# Shaping a minibinder against Protochlamydia LcrH

The target is the putative low calcium response protein LcrH from Protochlamydia, or possibly one domain of it. Its site is mostly helical, with a hydrophobic patch bordered by polar side chains and a short loop.

Target sequence: MQWEDKMTTSNYRLVDLQEKEIMAKTKNLHYMAYHLYRDRQYEEASLFFRLLTVVNHDEPKYWKGLGACLQMKQDYSEALNCYIHTQSLYNKQLDPYLYIYAADCYFALNQIDDGLKALEAARLSAPQNAQILKHVALMKTQWESSPKNN

The binder has 78 residues and meets this site with two helices and a trailing loop.

Starting sequence: MKTFAPEVIAKTYILFMAALNALTEAIKAYRKAKKEPKSKKLKKEAKKKLKTALKAIKAALDEYKKNGMEGTKFLDLL

Backbone model:
């Protein structure tokens, strides 16, 4: 039902050429987004990542990049939505750091219980990763004993 | 499935391609400035082209959002 189902020889050639041109320009867009992020230009980088999500809505790294930009801009609610969407795009191996990034956003929003649930999800997704387990434990200790929580 | 009027698709496509083309020009200018790092003229031109690209990207994204196209891949509009 998509382009693949409707392709004829002439349609295939035209769509293929336009797609190749757009994909080539997407590589350049991705490079600029990373350079802007590394230069701490998070608003500008977020515009580039937003355009990337329009080009390929199903590419998790573009949504993760957008979420990172928004988190650095302290737009925690929208950043959280991006991380949740990134997780929904993974079919096989989850990135345990996405749960940690989501927990950071939940804590910044003062949603402590949700943040602790996200940390537990991170621990369960990488049960043999000592670095993840140590990171989760430190964050749990900080937020479980936080005066705002207690 | 969402459908969009052909005029809406054409305007959005034009803005999106303008953004991608402006980006291409900004990248060319940045590469040129890197080859001559002491040239203030080339650095200024690169920054100007980046600003043009960012404005074009924002215009394309604003039109995309205005028309309710969130959740639709740009390639699916073709």
């Amino acid at each position: 039902m998509q382009w693949e189902d409707k392709m004829t020889t002439s349609n295939y050639r035209l769509v293929d050429l336009q797609e190749k041109e757009i994909m080539a320009k997407t590589k350049n867009l991705h490079y600029m987004a990373y350079h802007l992020y590394r230069d701490r230009q998070y608003e500008e980088a977020s515009l580039f990542f937003r355009l990337l999500t329009v080009v390929n809505h199903d590419e998790p790294k573009y949504w993760k990049g957008l979420g990172a930009c928004l988190q650095m801009k302290q737009d925690y609610s929208e950043a959280l939505n991006c991380y949740i969407h990134t997780q929904s795009l993974y079919n096989k191996q989850l990135d345990p750091y996405l749960y940690i990034y989501a927990a950071d956003c939940y804590f910044a929003l003062n949603q402590i219980d949700d943040g602790l649930k996200a940390l537990e999800a991170a621990r369960l997704s990488a049960p043999q990763n000592a670095q993840i387990l140590k990171h989760v434990a430190l964050m749990k200790t900080q937020w479980e004993s936080s005066p705002k929580n207690n | 499935m969402k459908t969009f009027a052909p005029e809406v698709i054409a305007k959005t496509y034009i803005l999106f391609m303008a953004a991608l083309n402006a980006l291409t020009e900004a990248i060319k200018a940045y590469r040129k400035a890197k080859k001559e790092p002491k040239s203030k003229k080339l650095k200024k031109e690169a920054k100007k082209k980046l600003k043009t690209a960012l404005k074009a990207i924002k215009a394309a994204l604003d039109e995309y959002k205005k028309n309710g196209m969130e959740g639709t891949k740009f390639l699916d509009l073709l």

All structures and binding outcomes here are computer predictions rather than measurements. Each variant is built on the best design so far and compared with it.

## 1. Phe16Glu and Leu23Phe

In the binder's first helix, Phe16 rests on target Leu51, Val54 and Val55, and Leu23 on target Leu29, Met32 and Phe48. What do Phe16Glu and Leu23Phe do together?

Predicted affinity is far lower, so both are dropped. No reliable bound structure emerges. Charge against a hydrophobic surface, crowding at position 23, or both could be responsible.

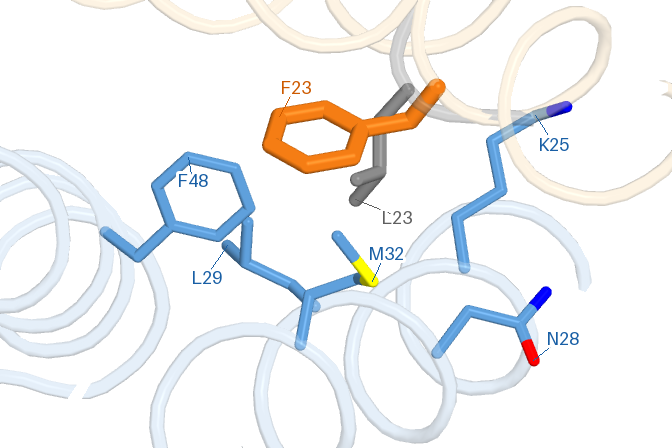
Leu23Phe overlaid on the earlier pose, with the old side chain gray, the new one orange, and target Leu29, Met32 and Phe48 among the blue residues. Dashes in these pictures mark polar contacts in a single prediction; some don't hold up in repeat predictions, and the text doesn't count them.

## 2. Leu50Phe

Leu50, in the binder's second helix, only grazes target Met32, Leu36 and Phe48. How does the larger ring of Leu50Phe fare?

It underperforms in silico and is set aside. The binder's placement becomes uncertain; perhaps the space cannot accommodate a rigid ring.

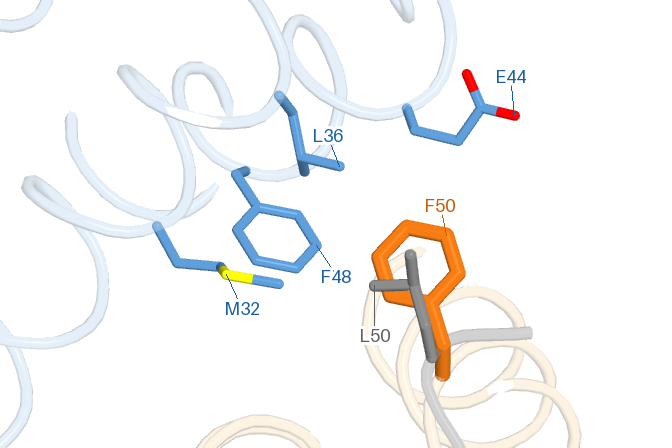
Leu50Phe beside target Met32, Leu36, Glu44 and Phe48.

## 3. Arg31Ala

The binder's first-helix Arg31 makes only glancing contact with target Asn28. What follows from trimming it with Arg31Ala?

Predicted binding is reduced, so arginine stays. The complex is no longer modelled with confidence, and so faint a contact does not explain the loss.

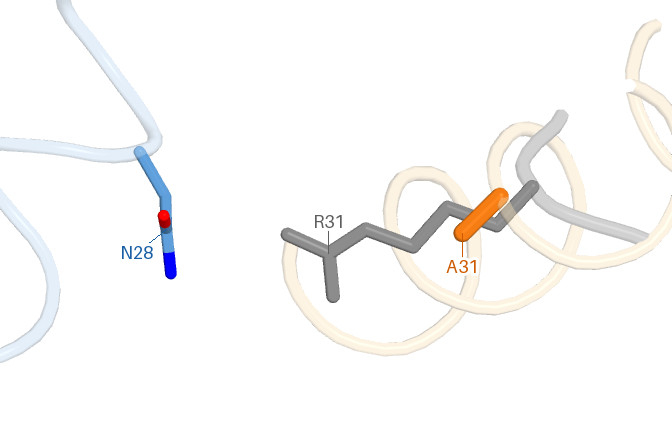
Arg31Ala beside target Asn28.

## 4. Ile57Arg and Asp76Pro

The binder's second-helix Ile57 sits against target Leu47, Phe48 and Leu51, while its loop residue Asp76 has no steady partner. What about Ile57Arg with Asp76Pro?

This variant is expected to be a much weaker binder and is discarded. It finds no dependable pose. Burying a charge is a likely cause, though proline might also distort the loop.

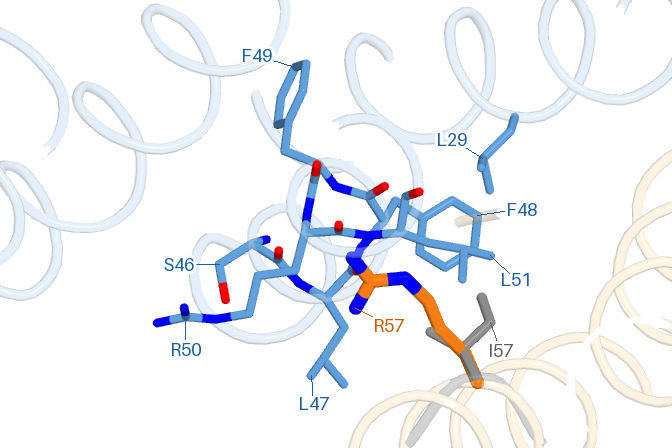
Ile57Arg overlaid on the earlier pose, near target Leu47, Phe48 and Leu51.

## 5. Ile27Tyr and Lys73Ser

The binder's first-helix Ile27 touches target Asn28 and Met32. Its loop residue Lys73 leans on target His57 and forms a salt bridge with Asp58. How do Ile27Tyr and Lys73Ser compare?

Predicted affinity is far higher, and both swaps are carried forward. Tyr27 keeps the old partners and adds target Tyr31, while Ser73 hydrogen-bonds to the backbone of target His57. Binder Lys34 also bonds to target Tyr31, and binder Ala26 replaces Leu23 against target Met32. Broader aromatic packing or the backbone bond could explain the gain; neither swap can claim it alone.

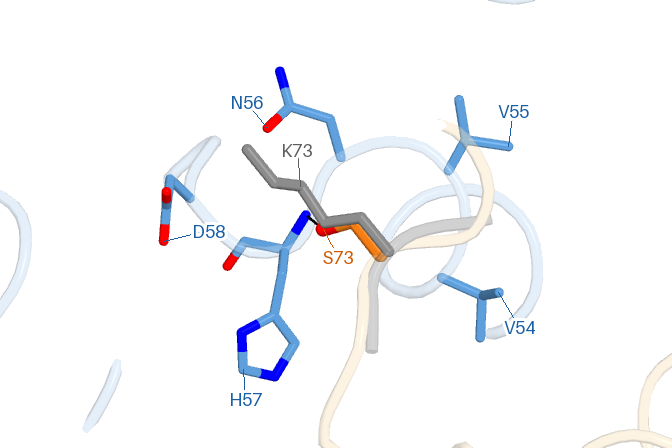
Lys73Ser beside target Val54 through Asp58.

## 6. Thr24Ser

Binder Thr24, in the first helix, now just brushes target Lys25. Does removing a methyl group through Thr24Ser matter?

Predicted binding is essentially unchanged, and threonine stays. Serine hydrogen-bonds to target Lys25, which binder Leu20 also contacts. The methyl group seems dispensable.

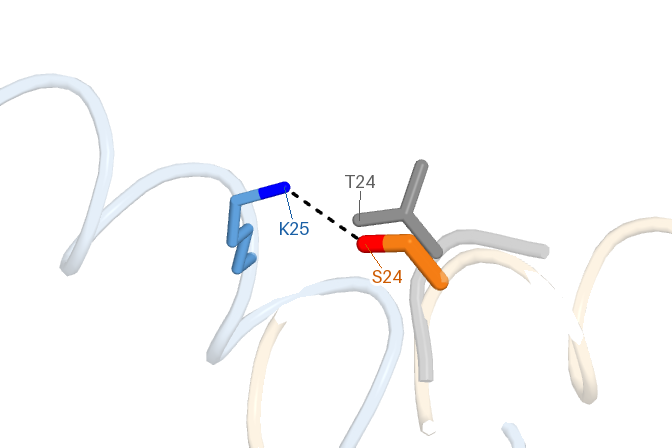
Thr24Ser beside target Lys25.

## 7. Tyr27Leu

Binder Tyr27 lies across target Asn28, Tyr31 and Met32. What happens with Tyr27Leu?

Predicted affinity is lower, so tyrosine remains. Leucine reaches target Asn28 and Tyr31 but misses Met32, and binder Lys34 loses its hydrogen bond. The ring probably covers this surface better than a branched aliphatic side chain.

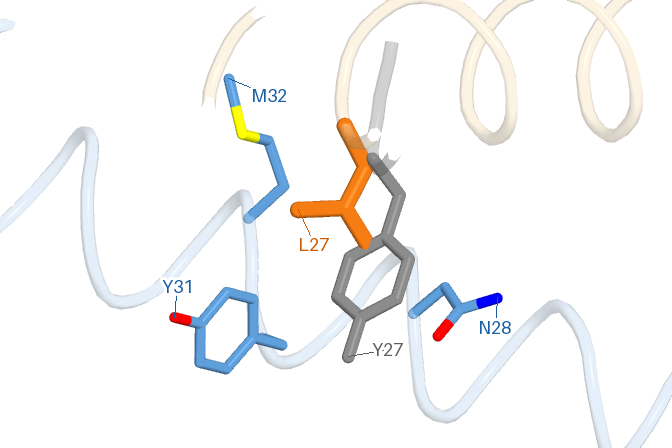
Tyr27Leu beside target Asn28, Tyr31 and Met32.

## 8. Ala26Thr

Next door, binder Ala26 nestles against target Met32. What does Ala26Thr bring?

The variant performs about equally in silico, and alanine is retained. Threonine only skims target Met32, and the bond from binder Lys34 to target Tyr31 disappears, suggesting that neither contact is essential.

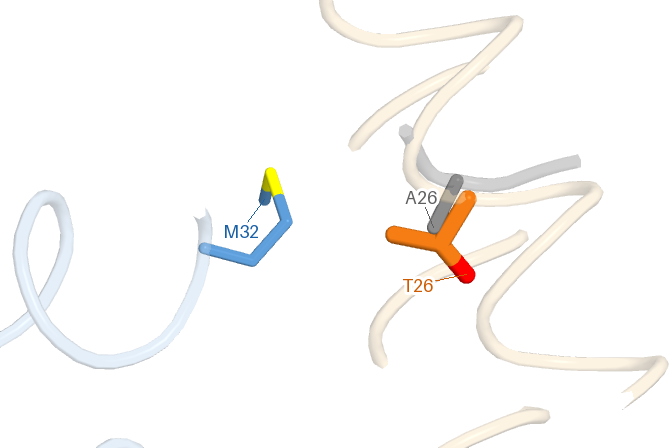
Ala26Thr beside target Met32.

## 9. Leu50Gln and Phe74Ile

Binder Leu50 now contacts target Leu36 and Phe48. In the binder's loop, Phe74 touches target Ile22 and Val54, pairing backbones with the latter. Where do Leu50Gln and Phe74Ile lead?

The result is expected to be a weaker binder, and neither swap is kept. Gln50 shifts to target Glu44, Ile74 keeps Val54 but loses Ile22, and binder Lys34 loses its bond. Reduced hydrophobic packing at either position may be the cause.

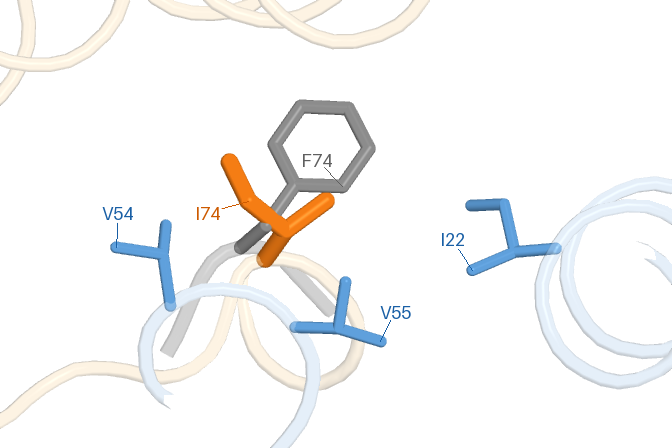
Phe74Ile beside target Ile22, Val54 and Val55.

## 10. Asn21Met and Tyr30Ala

Along the binder's first helix, Asn21 hydrogen-bonds to target Lys25, and Tyr30 covers target Tyr31, Met32 and His35. What is the effect of Asn21Met with Tyr30Ala?

Predicted binding is sharply reduced, and the pair is rejected. No trustworthy pose remains. Losing the polar amide, the broad ring, or both plausibly accounts for it.

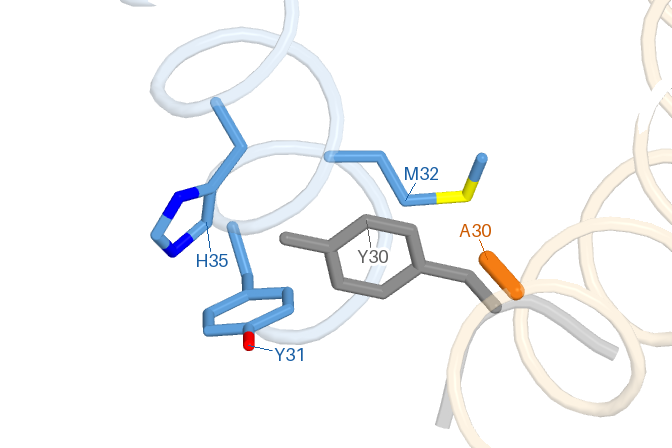
Tyr30Ala beside target Tyr31, Met32 and His35.

## 11. Phe74Leu

Binder Phe74 still meets target Ile22 and Val54. How does Phe74Leu do by itself?

Predicted affinity hardly moves, and phenylalanine stays. Leucine preserves the backbone bond to target Val54 and rests on Val55, although binder Leu61 loses target Leu51 and binder Ser73 loses its bond. Backbone pairing may matter more here than the ring.

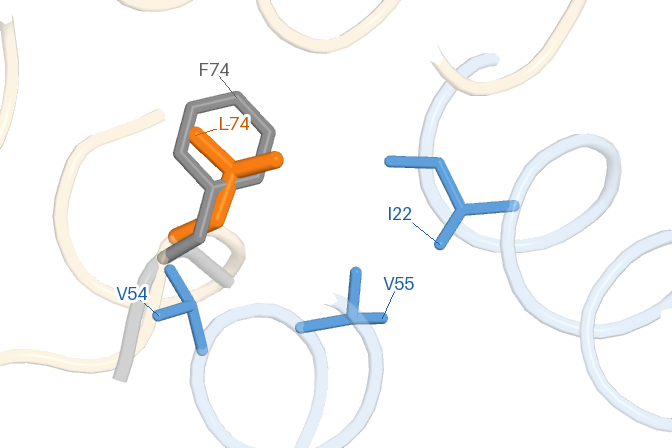
Phe74Leu beside target Ile22, Val54 and Val55.

## 12. Phe16Val

Binder Phe16 presses on target Leu51, Val54 and Val55. What if Phe16Val makes it smaller but still hydrophobic?

The variant outperforms in silico and becomes the best design so far. Valine scarcely reaches target Val55, but binder Leu20 now settles there. Binder Lys34 loses its bond, and binder Leu61 leaves target Leu51. Removing bulk may let the helix seat more comfortably.

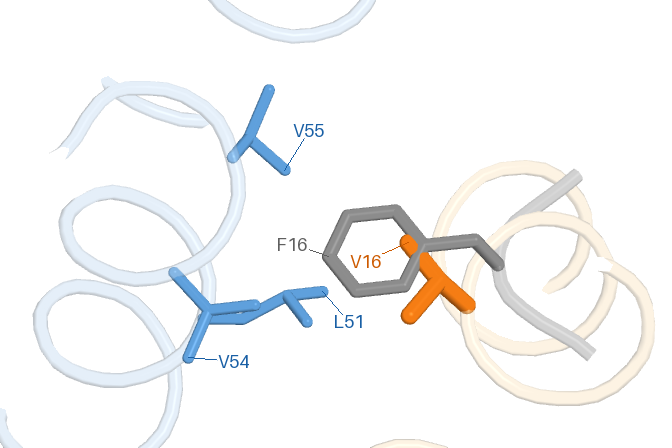
Phe16Val beside target Leu51, Val54 and Val55.

## 13. Glu70Ile

In the binder's loop, Glu70 hydrogen-bonds through its backbone to target His57. Does Glu70Ile make a difference?

Predicted binding stays level, and the swap is not adopted. Isoleucine has no consistent target contact, so that bond probably contributes little.

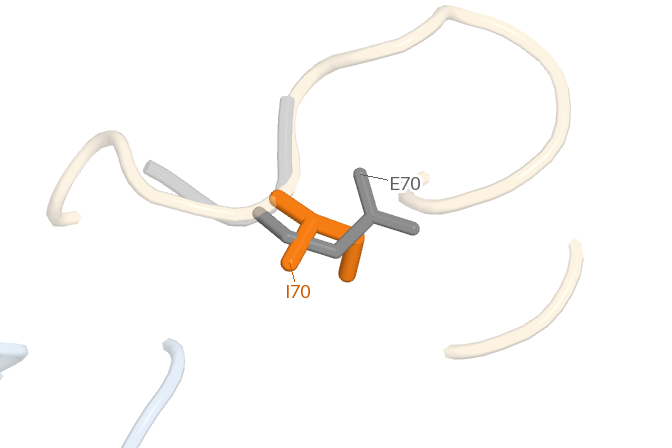
Glu70Ile, with no target residue near enough to be drawn.

## 14. Tyr13Glu

The binder's first-helix Tyr13 hydrogen-bonds to target Gln18. What comes of Tyr13Glu?

Predicted affinity is about the same, so tyrosine is retained. Glutamate also bonds to target Gln18, which binder Leu78 now touches, while binder Leu75 leaves target Asn56. Either polar partner appears to serve.

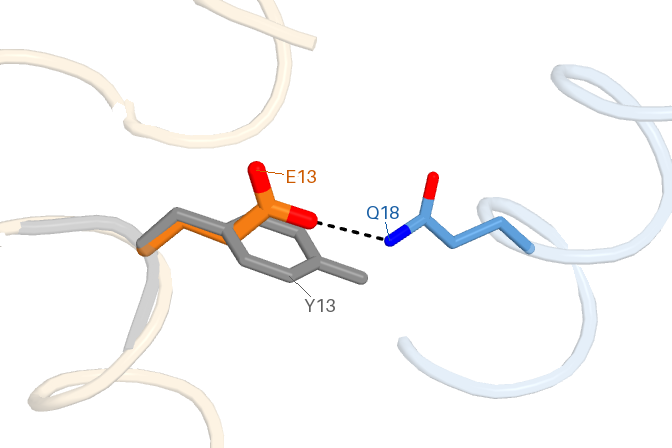
Tyr13Glu beside target Gln18.

## 15. Tyr13Leu and Ala19Trp

Binder Tyr13 bonds to target Gln18, and Ala19, on the same binder helix, abuts target Leu51. How do Tyr13Leu and Ala19Trp fare?

They underperform by a wide margin in silico and are dropped. Leu13 has no steady partner, while Trp19 contacts target Leu51 and Val55. Some neighbors gain contacts, but binder Met17, Leu20 and Asn21 lose their links to target Ile22, Val55 and Lys25, respectively. Tryptophan may displace the helix, though the missing bond at position 13 could also count.

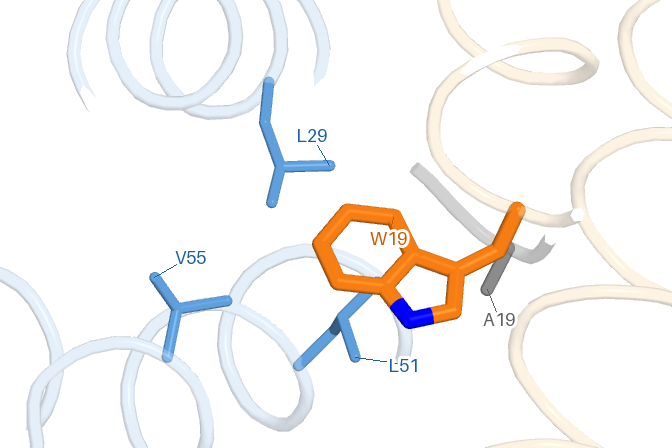
Ala19Trp beside target Leu29, Leu51 and Val55.

## 16. Leu50Pro

Binder Leu50 lies against target Leu36 and Phe48. What does Leu50Pro do?

Predicted binding is reduced, and leucine stays. Proline only grazes target Met32 and Phe48. Binder Tyr30 gains contacts, but binder Ala26 and Lys58 lose target Met32 and Leu47, respectively. Proline likely fills the space poorly and may strain the helix.

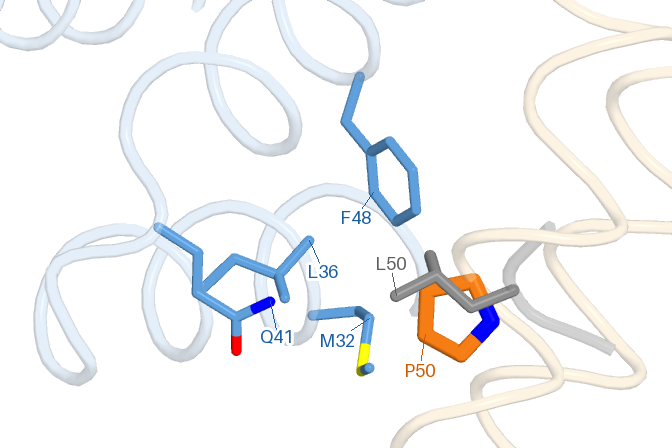
Leu50Pro beside target Met32, Leu36, Gln41 and Phe48.

## 17. Leu23Gly

Binder Leu23 rests on target Leu29 and Phe48. What happens when Leu23Gly removes the side chain?

This variant is expected to be a stronger binder, and the swap is kept. Glycine hardly meets either residue, but binder Leu20 gains target Lys25 and Leu29, and binder Met17 also reaches Lys25. Binder Ala26 and Phe74 give up packing against target Met32 and Val54, respectively. Less bulk may let this stretch of helix approach more closely.

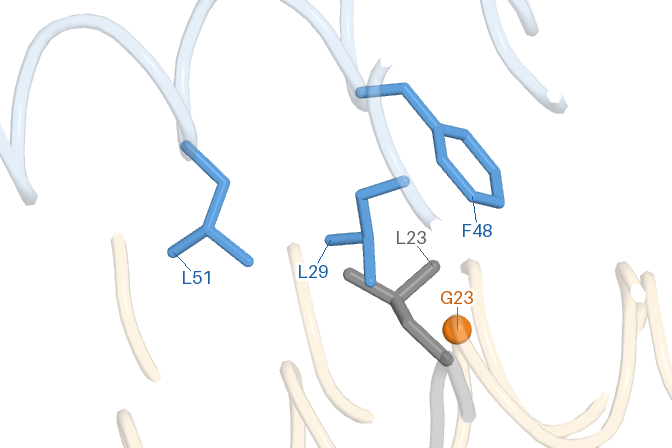
Leu23Gly beside target Leu29, Phe48 and Leu51.

## What this target wants

The best design overall carries Phe16Val, Leu23Gly, Ile27Tyr and Lys73Ser. Its interface is confidently modelled, and its predicted affinity is far higher than the starting design's.

Final sequence: MKTFAPEVIAKTYILVMAALNAGTEAYKAYRKAKKEPKSKKLKKEAKKKLKTALKAIKAALDEYKKNGMEGTSFLDLL

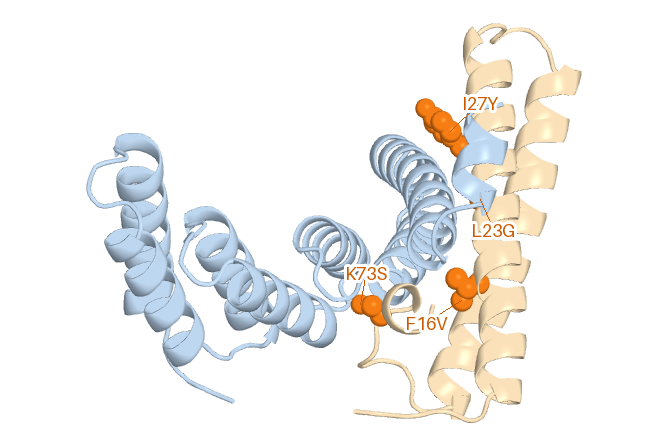
The final complex, with the target pale blue, the binder pale orange and side chains that differ from the start as orange spheres.

The predictions favor a hydrophobic center, with binder Leu50, Leu54 and Ile57 around target Phe48, and binder Leu20 reaching target Leu29 and Val55. They favor modest size nearby, with valine at binder position 16, glycine at 23 and probably alanine at 19.

Around that center, they favor aromatic rings at binder position 27 and probably 30, against target Met32 and its neighbors. Polar side chains at binder positions 13, 21 and 73 supply hydrogen bonds, while the backbone at 74 and 75 pairs with target Val54 and Val55.

The predictions argue against phenylalanine or proline at binder position 50, and against trimming binder Arg31 to alanine. Less certainly, because those swaps come in pairs, they disfavor charge at 16 or 57, large rings at 19 or 23, and a polar side chain at 50.